# Mutating an antibody against the putative acetyltransferase YjbC

The starting design is an antibody Fv modelled against YjbC from Bacillota. Every structure and binding change here is predicted by computation, not measured.

Target: MQFKRITSKKDIYFDKLMEIYNYSFPEFERRTLNDQIEVLKNKNYKCTIVYEDNILIGIILYWEFENYKYIEHLAINKDFRGQSYGSKILKDFCSDNKIIILEIDPPIDEISIKRLNFYERLGFIMQEFDHIHPPYRKIYKGHKLKIMSFKRELLKKEYDKFNKFLEYEIMKYSECNN

Starting design: VH: EVKLLESGPGLVQPSQTLSLTCTVSGFSLTGRRPSWVRQPPGKGLEWIAAILSDGSTYYNSALKSRLSINRDTSKSQVFLKMNSLQTEDTAIYFCTRLNPLKMMEYWGPGTMVTVSS VL: DIQMTQSPPSLSASLGDKVTITCQASQDIKMFLAWYQQKPGKAPRQLIRYAILPGLGTPSRFSGSGSGRDFSFSISNVASEDIASYYCLQNNKGWTFGAGTKLEIK

In silico complex, binder last:
């Protein structure tokens, strides 16, 4: 399985990446096209395609700063869903010693509880922070999510550093901060 | 490895104050949620107290006026104090750790407390 | 306060049987329910969390189902090591245990 970073809209894979991005996430979880093009310029943003044998398997859009990796978006090409590619990508991605963070919906119903279980089986641990992800678009409000971290729990100061980076560096690429 | 270990006086007299200690290892108490559960002989489990991650404390409403839960994170210790003991307070007292959704995932082996004159 | 009505209070089964224990909450607790096994003289062990998920090291013959106010816990292929008391616990508002179910093997 191979990972390739996309750094501009001129990349031959940009359109295919945007297709997967657009059908995989609801509008309130997505940047506008213009904001997504602009965020590619940020050195900390790793807009990454995953492929095998010249076949696009999925996308992992993540941020790397200091010793942190934050998975903002992870999606599998709809033609390859249900074949454990999500877990294969995450096993590869989580093979270093960095603080690895992702967000899930609060586990209050069967679907969200099964998603919690999926990440826990991979080694993620749900954290107890009152976390709100800021909105990407002016018409939406921020929404409550749960933080998960790979194989370790986070100190409050570690969460605060991540959340500050989210608010000031990541979410400056949103309609709310343009 | 996550471990919790209760210690206490064993035998106490009615009207006295119970003091229990839970010593934890394999994790930091900072940002965690210790809890106490008791079980009278031959009877069911009863939750009695918890500290949440923000340091706020919660007590079983039937016991609230007699209870105090505290922690010393630097010593990896959680404390339970119960005033005005009666014979019906005789129980095994368990220290537990709650997960972020307040499920009791880890349990100590418990310590027996007998309240008898 | 939320009350939990657990039934039956005791249950006798043969090896290989399937048994079911129920808990009913006095109000909606969504899926904030766990099931615990307590063997004589031992601390409780979480078998099911969030009503439906196995806990750490939970054998596959243990299962949970339900949501809202009505919950079930089942043991398929009952074995001699399953002799224990079983408790539900709600944690939607405070913490309330069911009264327990004692399982005996023949």
């Amino acid at each position: 399985m191979q990972f390739k970073r996309i750094t501009s809209k001129k990349d031959i894979y940009f359109d295919k990446l945007m297709e997967i991005y657009n059908y995989s996430f609801p509008e309130f979880e997505r940047r506008t096209l213009n904001d997504q093009i602009e965020v590619l310029k940020n050195k900390n943003y790793k807009c990454t395609i995953v492929y095998e044998d010249n076949i696009l398997i999925g996308i992992i859009l993540y941020w790397e700063f200091e010793n942190y990796k934050y998975i903002e978006h992870l999606a599998i090409n709809k033609d390859f869903r249900g074949q454990s590619y999500g877990s294969k990508i995450l096993k590869d991605f989580c093979s270093d010693n960095k603080i690895i963070i992702l967000e899930i919906d609060p586990p209050i119903d069967e679907i969200s509880i099964k998603r919690l279980n999926f990440y826990e089986r991979l080694g993620f641990i749900m954290q107890e922070f009152d976390h709100i992800h800021p909105p990407y678009r002016k018409i939406y409000k921020g929404h409550k999510l749960k933080i998960m971290s790979f194989k370790r729990e986070l100190l409050k100061k570690e969460y605060d550093k991540f959340n500050k980076f989210l608010e000031y560096e990541i979410m400056k690429y949103s309609e709310c901060n343009n | 490895e996550v471990k919790l270990l209760e210690s206490g006086p064993g035998l106490v007299q009615p009207s006295q104050t119970l003091s229990l200690t839970c010593t934890v290892s394999g994790f930091s108490l900072t940002g965690r949620r210790p809890s106490w559960v008791r079980q009278p002989p031959g009877k069911g489990l009863e939750w009695i107290a918890a500290i949440l991650s923000d340091g706020s404390t919660y007590y079983n409403s039937a016991l609230k006026s007699r209870l105090s839960i505290n922690r010393d994170t630097s010593k990896s210790q959680v404390f339970l104090k119960m005033n005005s003991l009666q014979t019906e307070d005789t129980a095994i007292y368990f220290c537990t750790r709650l997960n972020p959704l307040k499920m009791m995932e880890y349990w100590g082996p418990g310590t027996m407390v007998t309240v008898s004159s | 306060d939320i009350q939990m009505t657990q039934s039956p209070p005791s249950l006798s089964a043969s090896l290989g049987d399937k048994v079911t224990i129920t808990c009913q909450a006095s109000q909606d607790i969504k899926m904030f329910l766990a099931w615990y096994q307590q063997k004589p003289g031992k601390a409780p062990r979480q078998l099911i969390r969030y009503a439906i998920l196995p806990g750490l090291g939970t054998p596959s013959r243990f299962s949970g189902s339900g949501s809202g106010r009505d919950f079930s816990f089942s043991i398929s292929n009952v074995a001699s090591e399953d002799i224990a008391s079983y408790y539900c616990l709600q944690n939607n508002k405070g913490w309330t245990f069911g009264a327990g179910t004692k399982l005996e093997i023949k």

Numbering runs sequentially along each chain. Heavy-chain Arg32 and Arg33 form salt bridges with target Glu153 and Glu128 respectively, and heavy-chain Ser53 hydrogen-bonds to Glu128. Heavy-chain Pro100 and Leu101 cover target Pro107, Met126 and Glu128.

Light-chain Met31 and Phe32 meet the target around Ile108. Light-chain Tyr50, Ile52 and Leu53 gather at Ile113 on a target helix, while light-chain Arg49 pairs with target Glu120.

Each mutant is made from, and compared with, the best design so far: the incumbent.

## Heavy-chain Pro100 to Ile, light-chain Ile52 to Tyr

Problem: Would swapping the incumbent for this mutant improve predicted binding?

Solution: No, it is a lateral move, and the incumbent stays. In CDR-H3, Ile100 keeps target Met126 but trades Glu128 for Pro107. In CDR-L2, Tyr52 exchanges packing on target Ile113 for a hydrogen bond to Glu110. The pose shifts, with gains and losses elsewhere that may cancel.

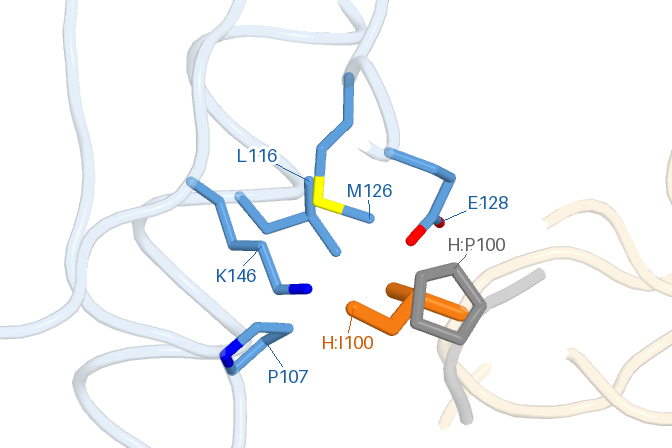
Heavy-chain Pro100 to Ile near target Pro107, Met126 and Glu128, with the old side chain overlaid in gray, the new in orange and target residues in blue. Throughout, dashed lines are the polar contacts of just the one model drawn; the description keeps to bonds found in a majority of the models.

## Heavy-chain Ser53 to Pro, light-chain Arg49 to Tyr

Problem: Do these mutations make a better binder?

Solution: No, a worse one is predicted, and both are dropped. The mutant has no reliable pose, but chemistry suggests why. Proline in CDR-H2 lacks the hydroxyl serine can offer target Glu128, and tyrosine at framework position 49 cannot form the salt bridge with Glu120.

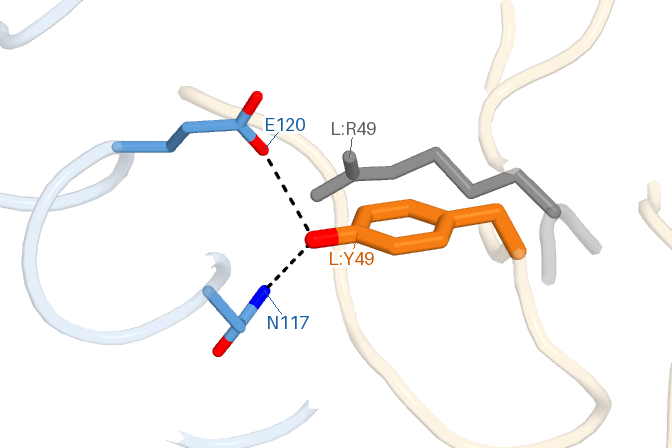
Light-chain Arg49 to Tyr, with target Asn117 and Glu120.

## Light-chain Ile52 to Leu and Leu53 to Ile

Problem: What is the likely effect of this exchange?

Solution: A predicted loss in binding, so the incumbent stands. Both original CDR-L2 residues rest on target Ile113, and Leu53 also touches Asn117. The mutant cannot be placed with confidence. Since the replacements are equally hydrophobic, side-chain shape may matter along this helix.

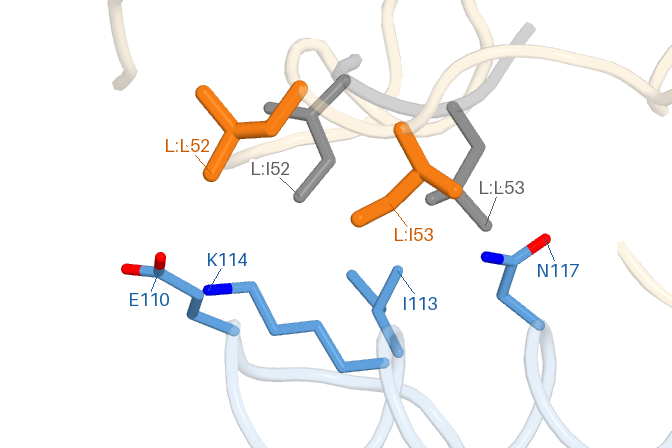
Light-chain Ile52 to Leu and Leu53 to Ile, with target Ile113 and Asn117.

## Light-chain Phe32 to Ile and Leu53 to Val

Problem: Suppose we introduce these mutations. What happens to binding?

Solution: Predicted binding decreases, and neither is kept. In the incumbent, Phe32 in CDR-L1 covers target Ile108. Both replacements are smaller and branch next to the backbone, so they may fit Ile108 and the helix poorly, though the new pose is too uncertain to tell.

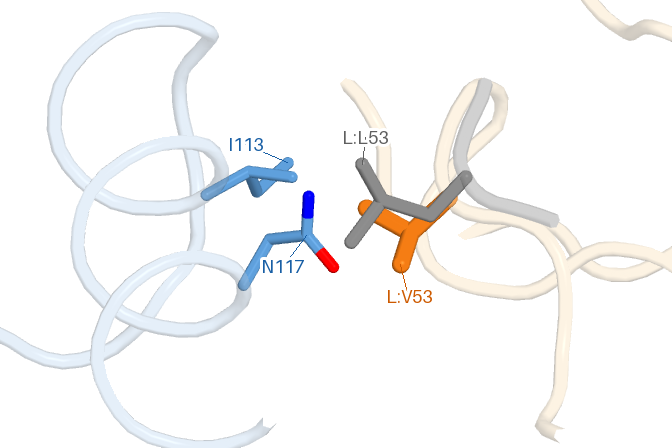
Light-chain Leu53 to Val, with target Ile113 and Asn117.

## Heavy-chain Pro100 to Thr and Leu101 to Lys

Problem: What is the binding outcome of this pair?

Solution: A predicted reduction, leaving the incumbent in place. No dependable pose emerges. Putting a hydroxyl and a charge in CDR-H3 plausibly spoils its nonpolar contact with target Pro107 and Met126.

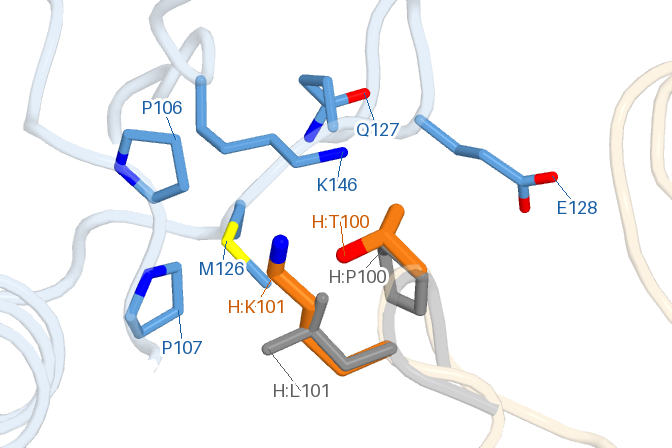
Heavy-chain Pro100 to Thr and Leu101 to Lys, overlaid on the earlier pose beside target Pro107, Met126 and Glu128.

## Heavy-chain Leu101 to Tyr, light-chain Arg49 to Asp

Problem: Would adopting this mutant improve our hit?

Solution: No, it is a predicted setback and is discarded. With the pose unresolved, we can only infer causes: aspartate may repel target Glu120, which arginine attracts, and a rigid ring may not fit leucine's place against Pro107 and Met126.

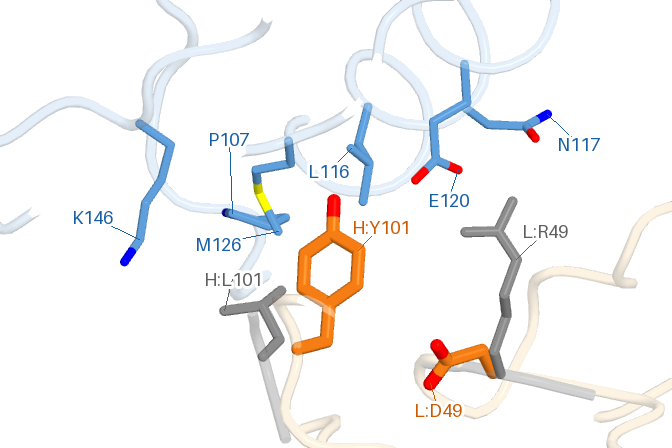
Heavy-chain Leu101 to Tyr and light-chain Arg49 to Asp, overlaid on the earlier pose beside target Pro107, Glu120 and Met126.

## Heavy-chain Pro100 to His, light-chain Tyr50 to Gln

Problem: Does this pair make the antibody a better binder?

Solution: No, it is predicted to be about the same, so the incumbent remains. His100 holds target Met126 but loses Glu128. In CDR-L2, Gln50 keeps target Ile113, loses Leu116 and hydrogen-bonds to the Pro107 backbone, perhaps compensating for the lost packing.

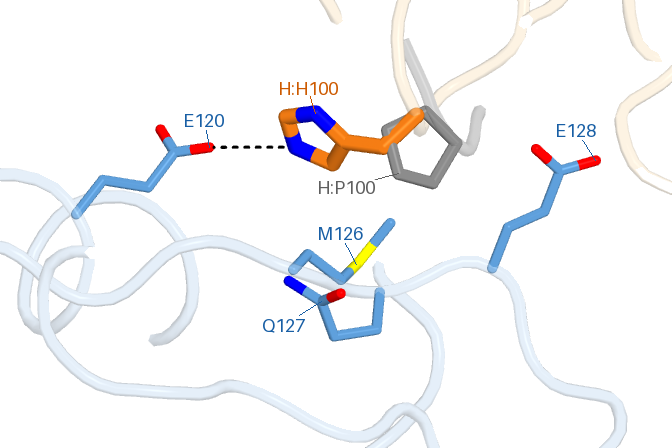
Heavy-chain Pro100 to His, with target Met126 and Glu128.

## Light-chain Arg49 to Trp and Leu53 to Ile

Problem: What effect are these mutations likely to have?

Solution: Predicted binding weakens, and both are set aside. Tryptophan cannot supply the charge that pairs with target Glu120, and isoleucine reshapes the side chain facing Ile113 and Asn117. Either could be responsible, and there is no trustworthy pose to inspect.

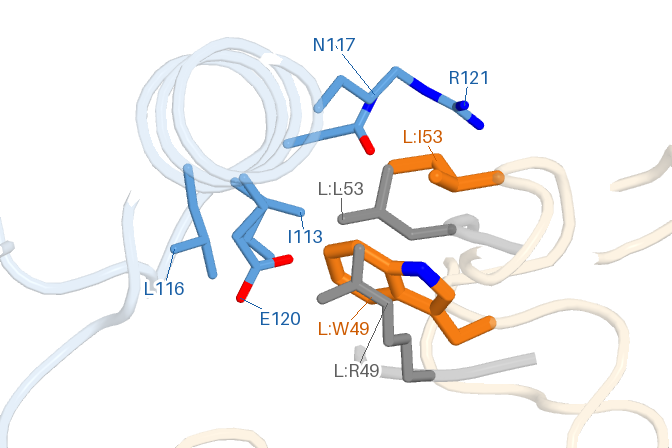
Light-chain Arg49 to Trp and Leu53 to Ile, with target Ile113, Asn117 and Glu120.

## Heavy-chain Gly31 to Leu and Arg97 to Glu

Problem: If we introduce this pair, what happens to binding?

Solution: Predicted binding increases greatly, and the mutant becomes the incumbent. Neither position, in CDR-H1 and CDR-H3 respectively, touches the target steadily before or after. Heavy-chain Arg33 gains a salt bridge with target Glu153, while light-chain Met31 loses Glu110. These contacts hardly explain so large a gain. Altered loop shape or less positive charge might contribute.

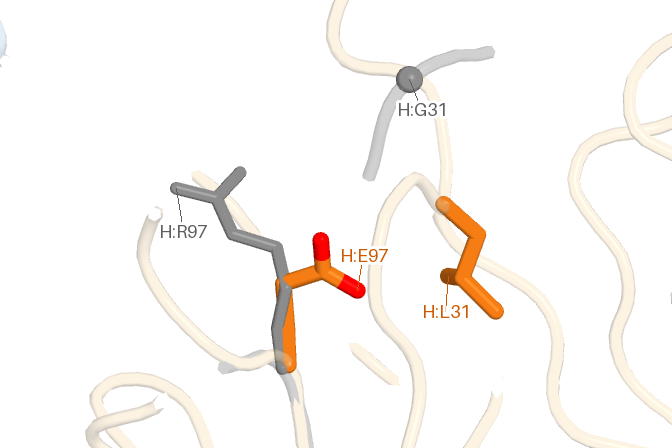
Heavy-chain Gly31 to Leu and Arg97 to Glu, old binder overlaid on the new pose, with no target residue close enough to draw.

## Heavy-chain Leu101 to Met, light-chain Phe32 to Leu

Problem: What binding outcome follows from these mutations?

Solution: A large predicted improvement, and both carry forward. In the incumbent, Leu101 touches only target Met126. Met101 also reaches Pro107, perhaps because it is flexible as well as nonpolar. Leu32 maintains the packing on target Ile108, and neighbouring light-chain Met31 gains a backbone-to-backbone hydrogen bond with Ile108 and regains Glu110.

Heavy-chain Arg33 loses target Glu153, and light-chain Ile52 loses a contact with Glu110. The credit cannot be divided between the mutations.

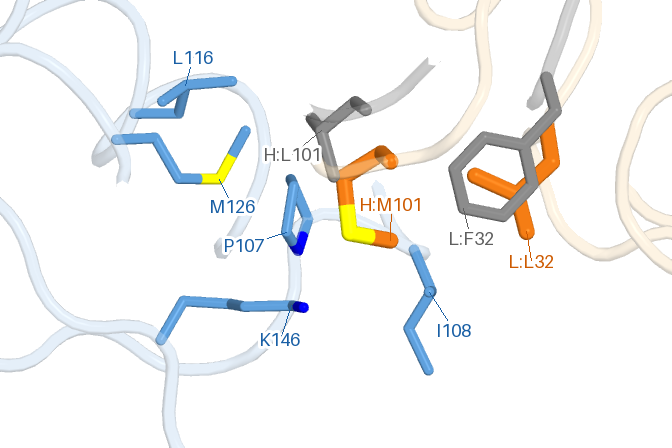
Heavy-chain Leu101 to Met and light-chain Phe32 to Leu, with target Pro107, Ile108 and Met126.

## Heavy-chain Tyr58 to Lys, light-chain Lys30 to Leu

Problem: Would trading the incumbent for this mutant improve binding?

Solution: No, the prediction is a setback, and the incumbent holds. Position 58 in CDR-H2 has no steady target contact either way. In CDR-L1, Leu30 adds target Pro106 and Pro107 to lysine's contact with Ile108. However, the pose shifts: heavy-chain Ser53 loses its hydrogen bond to target Glu128, and heavy-chain Pro100 leaves Met126 and Gln127. New salt bridges elsewhere apparently do not compensate.

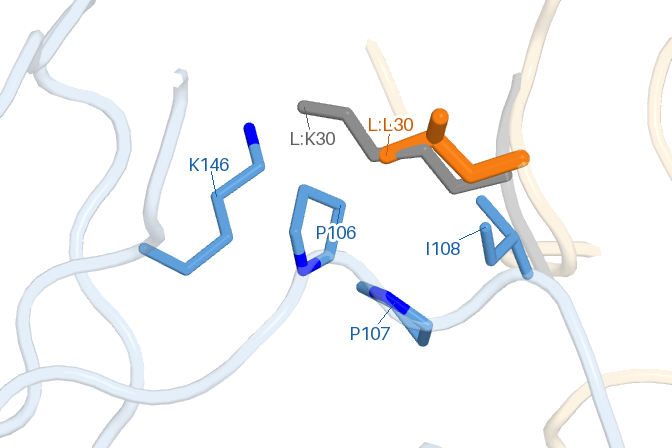
Light-chain Lys30 to Leu, old binder overlaid on the new pose, with target Pro106, Pro107 and Ile108.

## Heavy-chain Thr57 to Lys and Asn99 to Asp

Problem: Do these changes give a better binder?

Solution: Yes, predicted binding improves, making this the incumbent. Neither original residue contacts the target steadily. Lys57 in CDR-H2 still does not, and Asp99 in CDR-H3 only grazes target Met126, so contacts leave the gain unexplained.

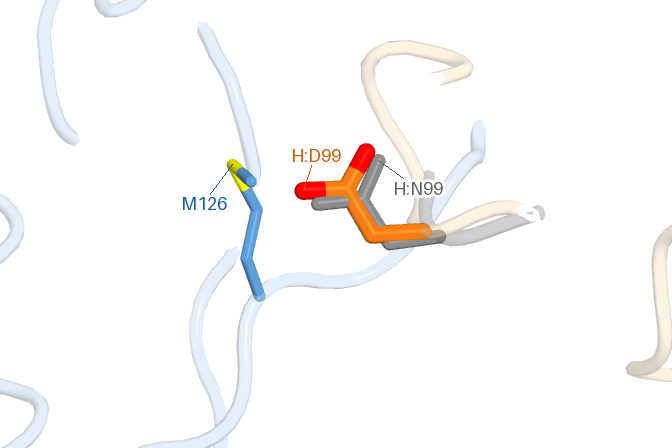
Heavy-chain Asn99 to Asp, with target Met126.

## Light-chain Lys30 to Leu and Lys93 to Glu

Problem: What is the likely effect of this pair?

Solution: No real change in binding is expected, so neither is kept. Leu30 lies against target Ile108, as lysine does, and position 93 in CDR-L3 makes no lasting contact either way. Leucine seems tolerable here, which suggests the earlier Leu30 mutant's setback involves its partner, heavy-chain Tyr58 to Lys.

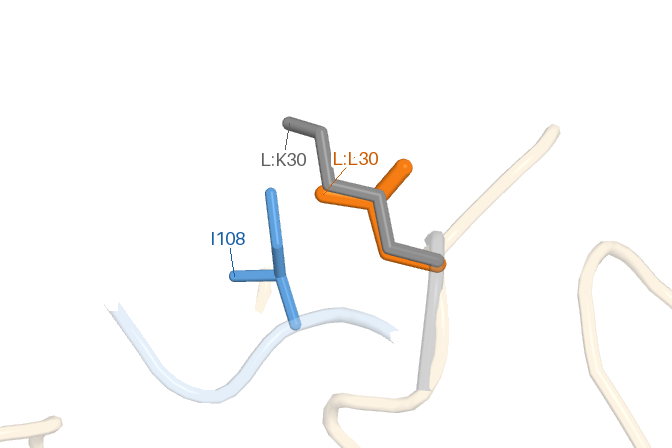
Light-chain Lys30 to Leu, with target Ile108.

## Heavy-chain Leu31 to Ile, light-chain Tyr50 to Phe

Problem: Suppose we make these mutations. What happens to binding?

Solution: Predicted binding falls sharply, and the incumbent stays. Phe50 retains tyrosine's packing on target Pro107, Ile113 and Leu116, and heavy-chain position 31 still has no steady contact. Light-chain Leu32 loses target Ile108, which seems too little to explain the drop. The missing hydroxyl or a change in CDR-H1 shape could contribute.

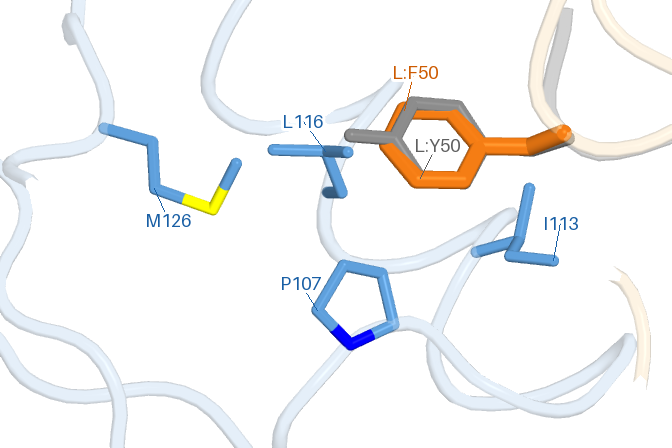
Light-chain Tyr50 to Phe, with target Pro107, Ile113 and Leu116.

## The best design and what the target favors

The best design carries heavy-chain Gly31 to Leu, Thr57 to Lys, Arg97 to Glu, Asn99 to Asp and Leu101 to Met, plus light-chain Phe32 to Leu. It is predicted to bind far better than the start, with a confidently modelled interface.

Final design: VH: EVKLLESGPGLVQPSQTLSLTCTVSGFSLTLRRPSWVRQPPGKGLEWIAAILSDGSKYYNSALKSRLSINRDTSKSQVFLKMNSLQTEDTAIYFCTELDPMKMMEYWGPGTMVTVSS VL: DIQMTQSPPSLSASLGDKVTITCQASQDIKMLLAWYQQKPGKAPRQLIRYAILPGLGTPSRFSGSGSGRDFSFSISNVASEDIASYYCLQNNKGWTFGAGTKLEIK

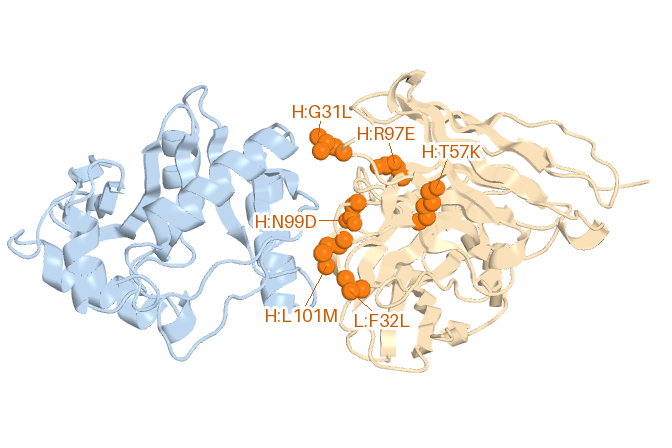
The final complex, with the target pale blue, the binder pale orange and side chains that differ from the start as orange spheres.

The predictions favor nonpolar packing flanked by polar partners for the target's glutamates. Heavy-chain Pro100 and flexible Met101 cover target Met126, with Met101 also reaching Pro107 and Lys146. Light-chain Met31 and Leu32 supply hydrophobic packing on target Ile108, while light-chain Tyr50, Ile52 and Leu53 surround Ile113. Target Glu128 takes a positive charge from heavy-chain Arg33 and a hydrogen bond from Ser53, and target Glu120 pairs with light-chain Arg49. Away from the contacts, the predictions favor keeping heavy-chain Leu31, Lys57, Glu97 and Asp99.

They disfavor losing light-chain Arg49, putting isoleucine or valine at light-chain 53, placing lysine or tyrosine at heavy-chain 101, and combining heavy-chain Ile31 with light-chain Phe50. Because every mutation comes with a partner, each preference at a single position remains an inference.